Target, thioredoxin from Bacillota (its residues carry no prefix): MVNQLTRENFEKVIKENSIVVVEFYSATCKHCKKLEAGIAELSEEAGNEVYFGKVLVSDELALADEYEITSVPTLLYFKDGEIREKSIGFTHKLIIAENIKKL

Starting antibody Fv (heavy chain H: and light chain L:, each numbered sequentially): VH: QVQLQQSGPRLVRPSQTLSLTCAISGDSLFNDKIRWSWIRQSPSRGLEWLGRTFYLERWRNYYAVSVKSRITVNPDTSRNQFTLQLNSVTPEDTALYYCARAYVYPTLFEAVDYWGQGTLVTVSS VL: QSALTQPASVSGSPGQSITISCTGTSSDSGYYNYVSWYQQHPDKAPKVLLYDDSKRPSGVSSRFSGSKSGNTASLTISGLQAEDQADYHCSSAGPGGQLVFGGGTKLTVL

Computed backbone of the complex, before any changes:
């Protein structure tokens, strides 16, 4: 399951989950829809081992800037509250899985 | 109607600081969809983005790598203006300088929708 | 590091259509993904013609159209008029979100 994140719950989610993958997206982004299909499949395969979240950048401009998000889609990979990896642009689900494995 | 009006000296000596001001009418420095930007143009480099300032919960500044060590862009909230300071100039900083309003679209890309009139700054001894 | 490449000049006659290319763009990466076009007459500031590859701001003639395919964006000017004689610049965002401009194209109307 991919959960919506906002300024209000972002830091709590990052701190309370060992592995978090966050997509920064927009509603009109063509490449985000392709990416989200792959993420949905990974979220079912990973079970509760990985928390998957998403942030709508048009509603969260300050949060996006705080994490240096300058384009969509962008994935941030968190391990134990720290950013360990970043994927910019469309990223195939197999590459996402490899990035998660290396955390 | 949005207008950007530039002011500042046109001749600056090498090693000195270039300072320009951009006055904004028809918009606010605090507009969170805007990036208040400086862009310069020269025959050898064409149009070159220098940096921007903007307000999202706090003032934020981002500068081009080529000038990052020498540039400051500051808001002046009481006058609804923003400034460019470029330190330690050389003749290669001779250019036509523009202030600009860059609008941030929902996919985070930026496009400049309003340009100042331009200020030709010559750096020579 | 990647840069946006434009032809140095193009020309056309009144009433014709012309196309100006901007190469180095992308359709599916985070960089150079959305292109803007600016018109600049001599001794004047640039003016936005198109953004988001093909969208026109209010007040811009429908004679200006844009498209993007592969790594090339295109500006097409139909029904060419004398006042279209100007410099044309493409722009997009590179690494770090910094705006990058093409080298510019001088359009001559003969």
């Amino acid at each position: 399951m991919v959960n919506q994140l906002t300024r209000e719950n972002f830091e709590k989610v990052i701190k309370e989950n060992s592995i978090v993958v966050v997509e920064f997206y927009s509603a009109t982004c063509k490449h985000c829809k392709k990416l989200e299909a792959g993420i949905a499949e990974l979220s079912e395969e990973a079970g509760n081992e990985v928390y998957f979240g998403k942030v709508l950048v048009s509603d969260e401009l300050a949060l996006a800037d705080e994490y240096e998000i300058t384009s969509v889609p962008t994935l941030l990979y968190f391990k134990d509250g720290e950013i360990r990896e970043k994927s910019i642009g469309f990223t195939h689900k197999l590459i996402i899985a490899e990035n998660i494995k290396k955390l | 109607q949005v207008q950007l009006q530039q002011s500042g000296p046109r001749l600056v000596r090498p090693s000195q600081t270039l300072s320009l001001t951009c006055a904004i009418s028809g918009d606010s420095l605090f507009n969170d969809k805007i990036r208040w930007s400086w862009i310069r143009q020269s025959p050898s480099r064409g149009l070159e983005w220098l940096g921007r300032t903007f307000y999202l919960e706090r003032w934020r500044n981002y500068y081009a790598v080529s000038v990052k060590s020498r540039i400051t862009v500051n808001p002046d909230t009481s006058r609804n203006q923003f400034t460019l300071q470029l330190n330690s100039v050389t003749p290669e900083d001779t250019a036509l300088y523009y202030c600009a309003r860059a609008y941030v679209y929902p996919t985070l890309f930026e496009a400049v929708d309003y340009w100042g009139q331009g200020t030709l700054v010559t750096v020579s001894s | 590091q990647s840069a946006l490449t434009q032809p140095a000049s193009v020309s056309g006659s009144p009433g014709q259509s012309i196309t100006i290319s901007c190469t180095g763009t992308s359709s599916d990466s985070g960089y150079y993904n959305y292109v803007s076009w600016y018109q600049q007459h001599p001794d004047k500031a640039p003016k936005v013609l198109l953004y988001d590859d093909s969208k026109r701001p209010s007040g811009v003639s429908s004679r200006f159209s844009g498209s993007k395919s592969g790594n090339t964006a295109s500006l097409t000017i139909s029904g060419l008029q004398a006042e279209d004689q100007a410099d044309y610049h493409c722009s997009s965002a590179g690494p770090g979100g910094q705006l990058v401009f093409g080298g510019g194209t001088k359009l001559t109307v003969l």

Every structure and outcome here is a computed prediction, with no lab measurement behind it.

## Candidate 1

Problem: Do H:D32T and H:F109M improve binding, or are they a liability?

Solution: They improve predicted binding, and this becomes the reference, the design to build on. H:Thr32 only grazes Leu61, as aspartate did, while H:Met109 newly brushes Thr70. The benefit may be indirect: H:Thr107 gains a backbone-to-backbone hydrogen bond with Val72, H:Leu108 settles against that valine, and L:Tyr34 meets Ser71.

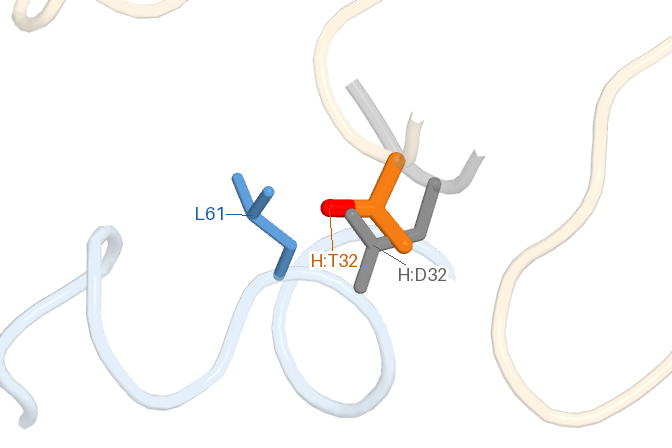
H:D32T near Leu61, with the old side chain gray, the new one orange and target residues blue. Dashes in these pictures mark polar contacts in a single prediction; the text counts only contacts that most of the models share.

## Candidate 2

Problem: Is H:T107V with L:N33S an upgrade or a downgrade?

Solution: A large predicted downgrade. In the reference, H:Thr107 bonds to the Val72 backbone and L:Asn33 hydrogen-bonds to Ser71. Valine lacks threonine's hydroxyl and serine is shorter than asparagine, but the variant cannot be placed reliably, so contacts cannot explain the loss.

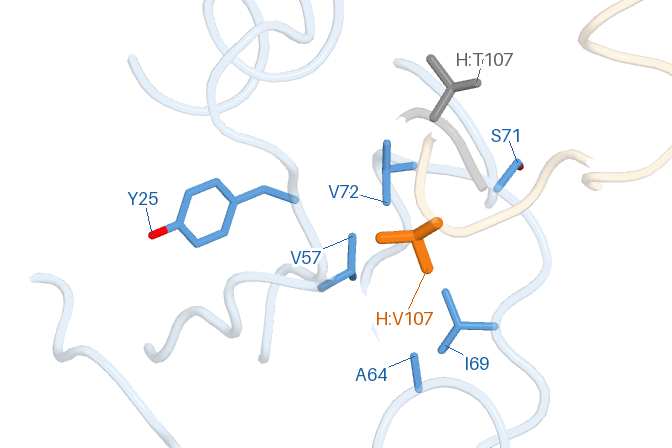
H:T107V laid onto the reference pose, near Val57, Ile69, Ser71 and Val72.

## Candidate 3

Problem: With H:R60K and L:Y31F, is the binder stronger or weaker than the reference?

Solution: Weaker, as modelled. H:Arg60 forms salt bridges with Asp65 and Glu66 and rests on Ala62; lysine keeps only the Asp65 bridge. L:Phe31 loses the tyrosine's contact with Ile88. Both mutations look conservative, yet either could be responsible.

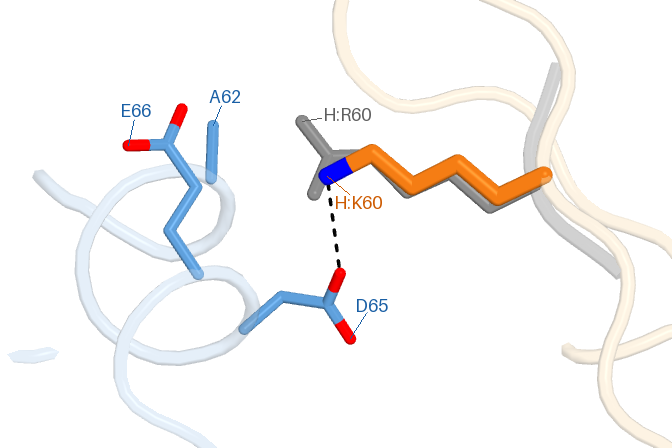
H:R60K beside Ala62, Asp65 and Glu66.

## Candidate 4

Problem: Do H:E57A and L:N33D reduce affinity for the target?

Solution: Yes, predicted affinity falls sharply. H:Glu57 ordinarily lies against Ala62 and makes a salt bridge with Arg7, which alanine cannot form. L:Asp33 puts a charge where a neutral amide bonded to Ser71. With no trustworthy pose, both explanations remain guesses.

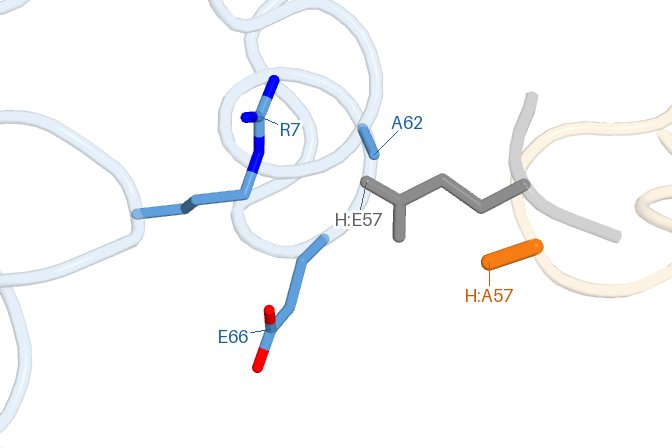
H:E57A with Arg7, Ala62 and Glu66.

## Candidate 5

Problem: Are H:E57G and H:P106V harmful or helpful to the complex?

Solution: Harmful, by prediction. H:Gly57 gives up the Arg7 salt bridge and the Ala62 contact, and H:Arg60 loses its bridge to Glu66. Relieving nearby like-charge pairings apparently does not compensate. H:Val106, like proline, only skims the target, now including Thr28.

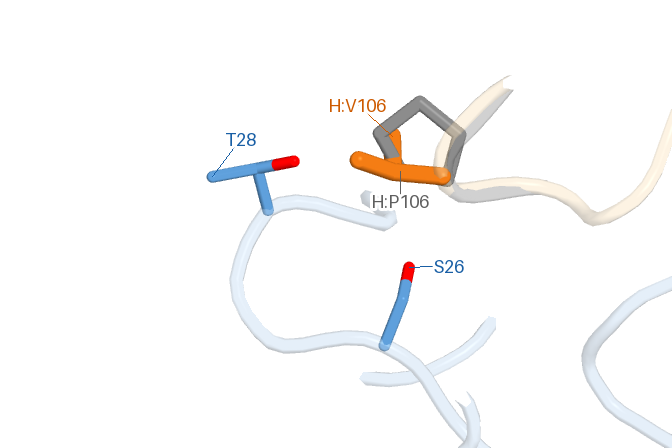
H:P106V near Ser26 and Thr28.

## Candidate 6

Problem: Do H:L56I and L:S29G improve binding, or are they a liability?

Solution: They are a predicted liability. H:Ile56 keeps leucine's contacts with Leu61 and Ala62. L:Gly29 trades a faint touch on Ile88 for a backbone hydrogen bond to His31, and L:Asp28 bonds to the Phe90 backbone. However, the pose shifts, costing the H:Thr107 bond and H:Leu108 packing at Val72, which may outweigh those gains.

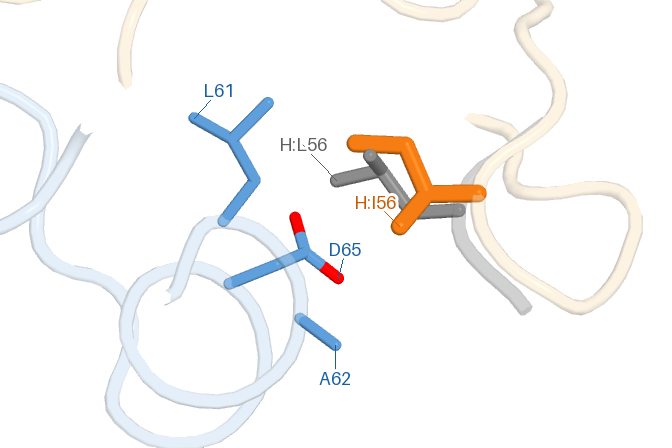
H:L56I beside Leu61, Ala62 and Asp65.

## Candidate 7

Problem: For binding, is H:T107I with L:N33M an upgrade or a downgrade?

Solution: A steep downgrade in the prediction. Hydrophobic side chains replace the polar residues that bonded to Val72 and Ser71. Methionine cannot reproduce an amide's hydrogen bonding, but no dependable pose emerges to show what actually changes.

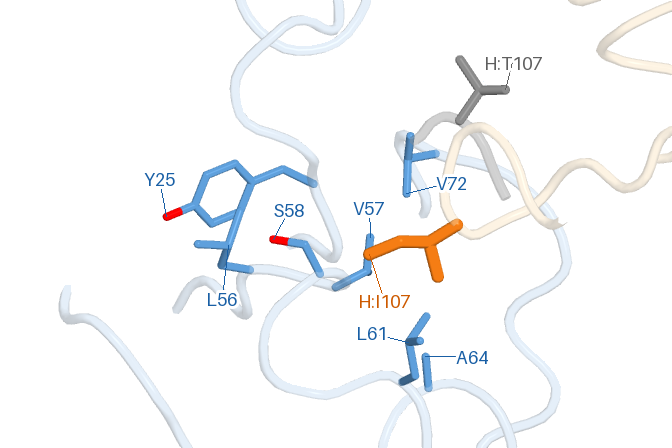
H:T107I laid onto the reference pose, near Tyr25, Val57, Leu61 and Val72.

## Candidate 8

Problem: Is the L:G30D variant a stronger or weaker binder than the reference?

Solution: Neither; it is predicted to be about on par, and is not kept. Aspartate grazes Ile88 just as glycine did, and L:Asn33 adds packing against Ser71. The new charge finds no partner, suggesting a peripheral position.

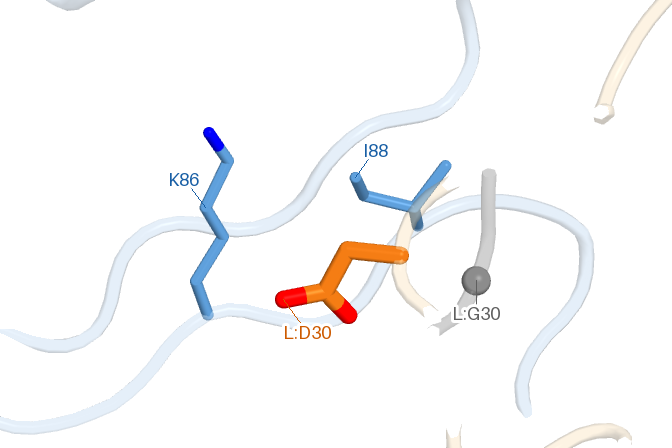
L:G30D near Lys86 and Ile88.

## Candidate 9

Problem: Do H:T107H and L:N33Y reduce affinity?

Solution: No, predicted affinity seems steady, and the reference stays. H:His107 loses the Val72 backbone bond, and L:Tyr33 leaves Ser71 to lie against His31. L:Tyr34 also lets go of Ser71 and Val72, while L:Ser29 gains contact with His31 and a hydrogen bond to the Phe90 backbone. The new contacts plausibly offset the losses, so neither original residue is indispensable.

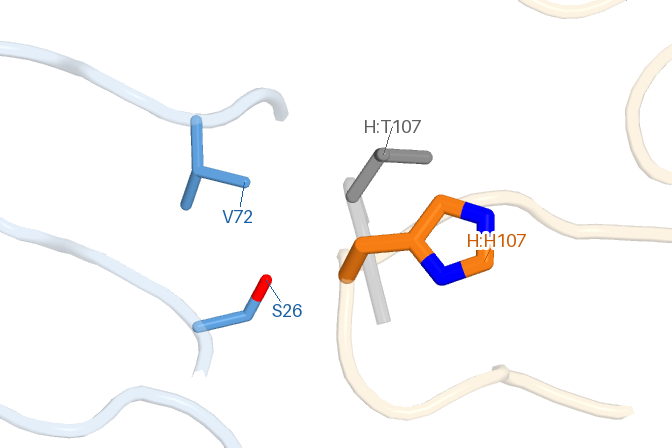
H:T107H near Ser26 and Val72.

## Candidate 10

Problem: Are H:F54H and H:L56I harmful or helpful?

Solution: Harmful to the modelled complex. H:His54 hydrogen-bonds to Asp65 where phenylalanine packed against it. H:Ile56 adds Asp65 to its contacts, and H:Tyr62 bonds to that residue's backbone, but H:Glu57 comes off Ala62. Extra hydrogen bonds need not help, perhaps because they displace water from a charged group.

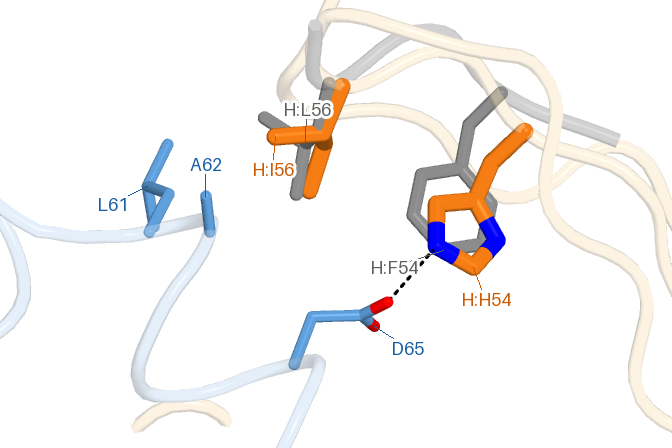
H:L56I and H:F54H beside Leu61, Ala62 and Asp65.

## Candidate 11

Problem: Does H:F54M improve binding, or is it a liability?

Solution: It is a computed liability. Methionine loses the ring's contact with Asp65, and H:Tyr62 loses both its packing and its hydrogen bond there. Asp65 gains a salt bridge from H:Arg52 and contact with H:Leu56, evidently too little in return. This lone mutation suggests that phenylalanine helps organize its neighbors around Asp65.

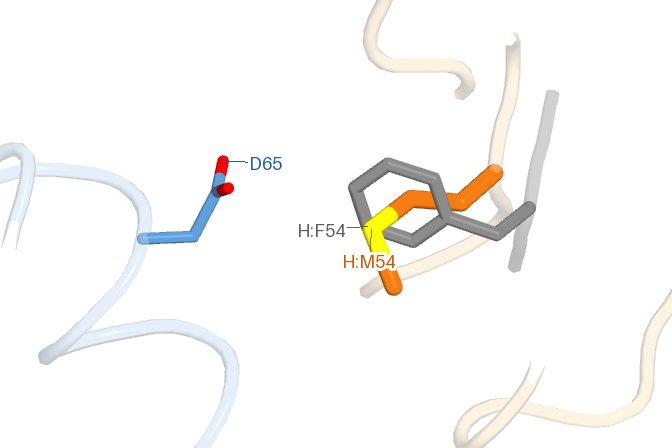
H:F54M beside Asp65.

## Candidate 12

Problem: Is H:P106E with L:Q98A an upgrade or a downgrade?

Solution: A predicted upgrade, and the new reference. H:Pro106 only brushed Ser26, Val57 and Val72, whereas the longer, polar glutamate hydrogen-bonds to Thr28. Neither L:Gln98 nor L:Ala98 makes lasting contact with the target. The new bond is the likelier cause, though neither mutation is tested alone.

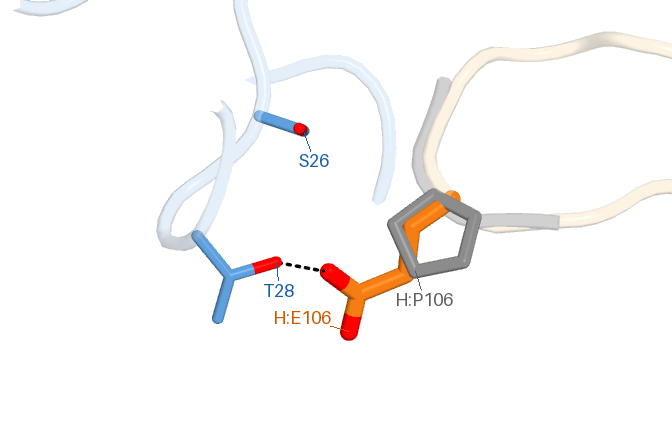
H:P106E near Ser26 and Thr28.

## Candidate 13

Problem: Do H:R60V and H:E106W make a stronger or weaker binder than the reference?

Solution: A far weaker one, by prediction. Valine cannot form arginine's salt bridges with Asp65 and Glu66, and bulky tryptophan replaces the carboxylate that bonded to Thr28. Either could matter, but the variant's placement is too uncertain to tell.

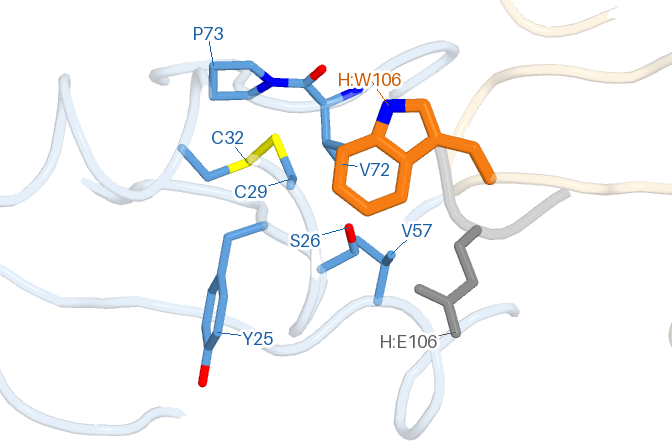
H:E106W laid onto the reference pose, near Ser26, Cys29, Cys32 and Val72.

## Candidate 14

Problem: Does L:G97M reduce affinity for the target?

Solution: No, predicted affinity seems to increase, and the mutation joins the reference. Glycine merely skimmed Thr70; methionine lies against Glu68, although H:Leu108 loses its Thr70 contact. The long, flexible side chain probably extends the interface by covering the nonpolar part of that glutamate.

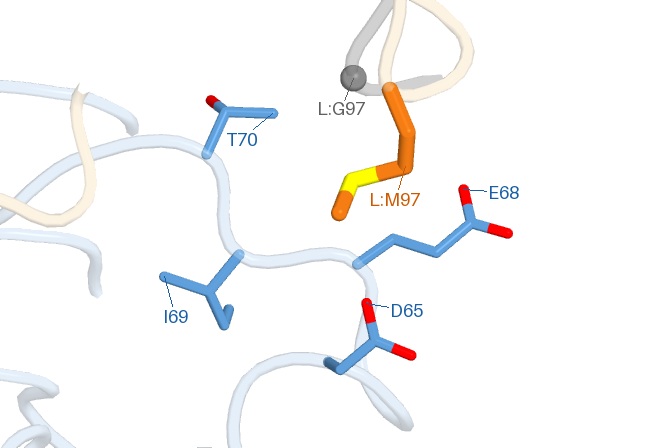
L:G97M near Asp65, Glu68, Ile69 and Thr70.

## Candidate 15

Problem: Are H:R60M and L:Y31H harmful or helpful to the complex?

Solution: Very harmful, as modelled. Uncharged H:Met60 forfeits the salt bridges to Asp65 and Glu66, and L:His31 scarcely reaches Ile88, where tyrosine rested. New packing elsewhere, on Asp65, Thr70 and Ser71, does not rescue the design. As in candidate 3, these positions change together, so their effects cannot be separated.

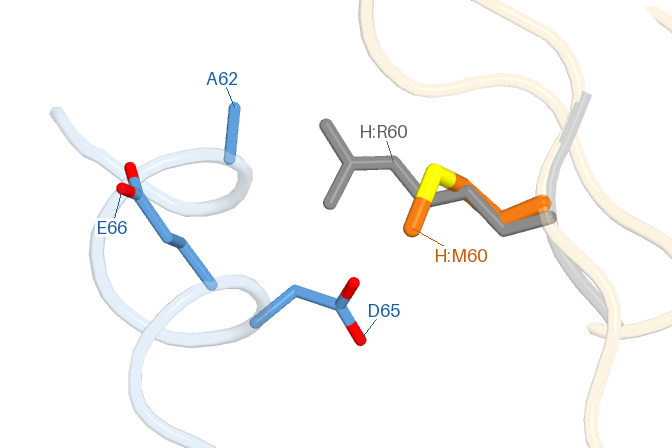
H:R60M beside Ala62, Asp65 and Glu66.

## Candidate 16

Problem: Do H:L108W and L:Y34L improve binding, or are they a liability?

Solution: They are a severe predicted liability. H:Leu108 sits among Val57, Ile69 and Val72. Tryptophan spreads onto Leu61, Ala64, Thr70 and Ser71 and bonds to the Ile69 backbone, but leaves Val72. L:Leu34 still meets Ser71, yet loses tyrosine's bond to the Val72 backbone, and H:Leu56 slips off Ala62. Wider contact seems a poor substitute for the original fit.

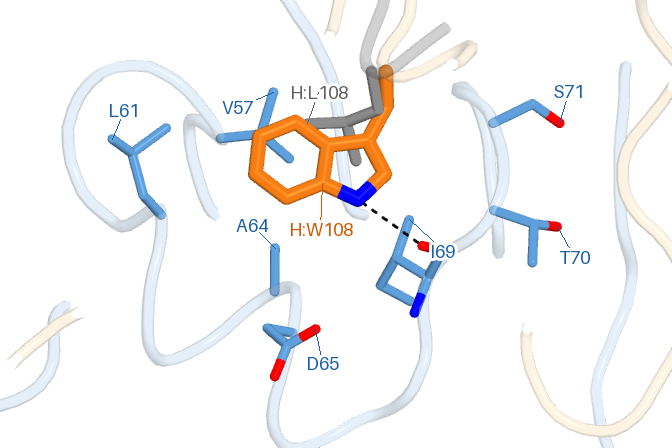
H:L108W among Val57, Leu61, Ala64, Ile69, Thr70 and Ser71.

## What the target wants

The best design is candidate 14, carrying H:D32T, H:P106E, H:F109M, L:G97M and L:Q98A. It is predicted to bind far better than the start, with a confidently modelled interface.

Final sequence: VH: QVQLQQSGPRLVRPSQTLSLTCAISGDSLFNTKIRWSWIRQSPSRGLEWLGRTFYLERWRNYYAVSVKSRITVNPDTSRNQFTLQLNSVTPEDTALYYCARAYVYETLMEAVDYWGQGTLVTVSS VL: QSALTQPASVSGSPGQSITISCTGTSSDSGYYNYVSWYQQHPDKAPKVLLYDDSKRPSGVSSRFSGSKSGNTASLTISGLQAEDQADYHCSSAGPGMALVFGGGTKLTVL

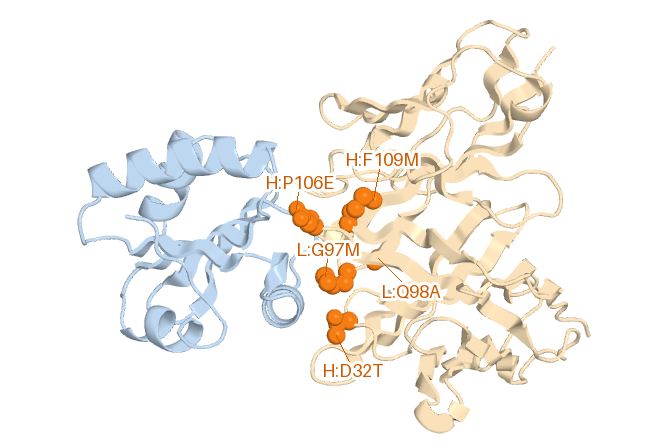
The whole final complex, with the target pale blue, the binder pale orange and side chains that differ from the start as orange spheres.

Along the target helix from Leu61 to Glu66, the predictions favor packing combined with complementary charge. Aromatic H:Phe54 and hydrogen-bonding H:Tyr62 meet Asp65, H:Leu56 covers Leu61 and Ala62, and H:Arg60 bridges Asp65 and Glu66. Nearby, acidic H:Glu57 pairs with Arg7.

Along the loop from Glu68 to Val72, they favor a medium-sized hydrophobic side chain at H:Leu108, supported by hydrogen bonds from H:Thr107 and L:Tyr34 to the Val72 backbone and from L:Asn33 to Ser71. Around this core, they prefer long L:Met97 against Glu68, polar H:Glu106 at Thr28 and aromatic L:Tyr31 on Ile88.

They disfavor replacing H:Phe54, giving up the salt bridges, swapping H:Leu56 for isoleucine, and loosening the hold on Val72, which only candidate 9 appears to offset. Most of these preferences come from paired mutations; only the value of H:Phe54 and L:Met97, and the tolerance of L:G30D, are seen in isolation.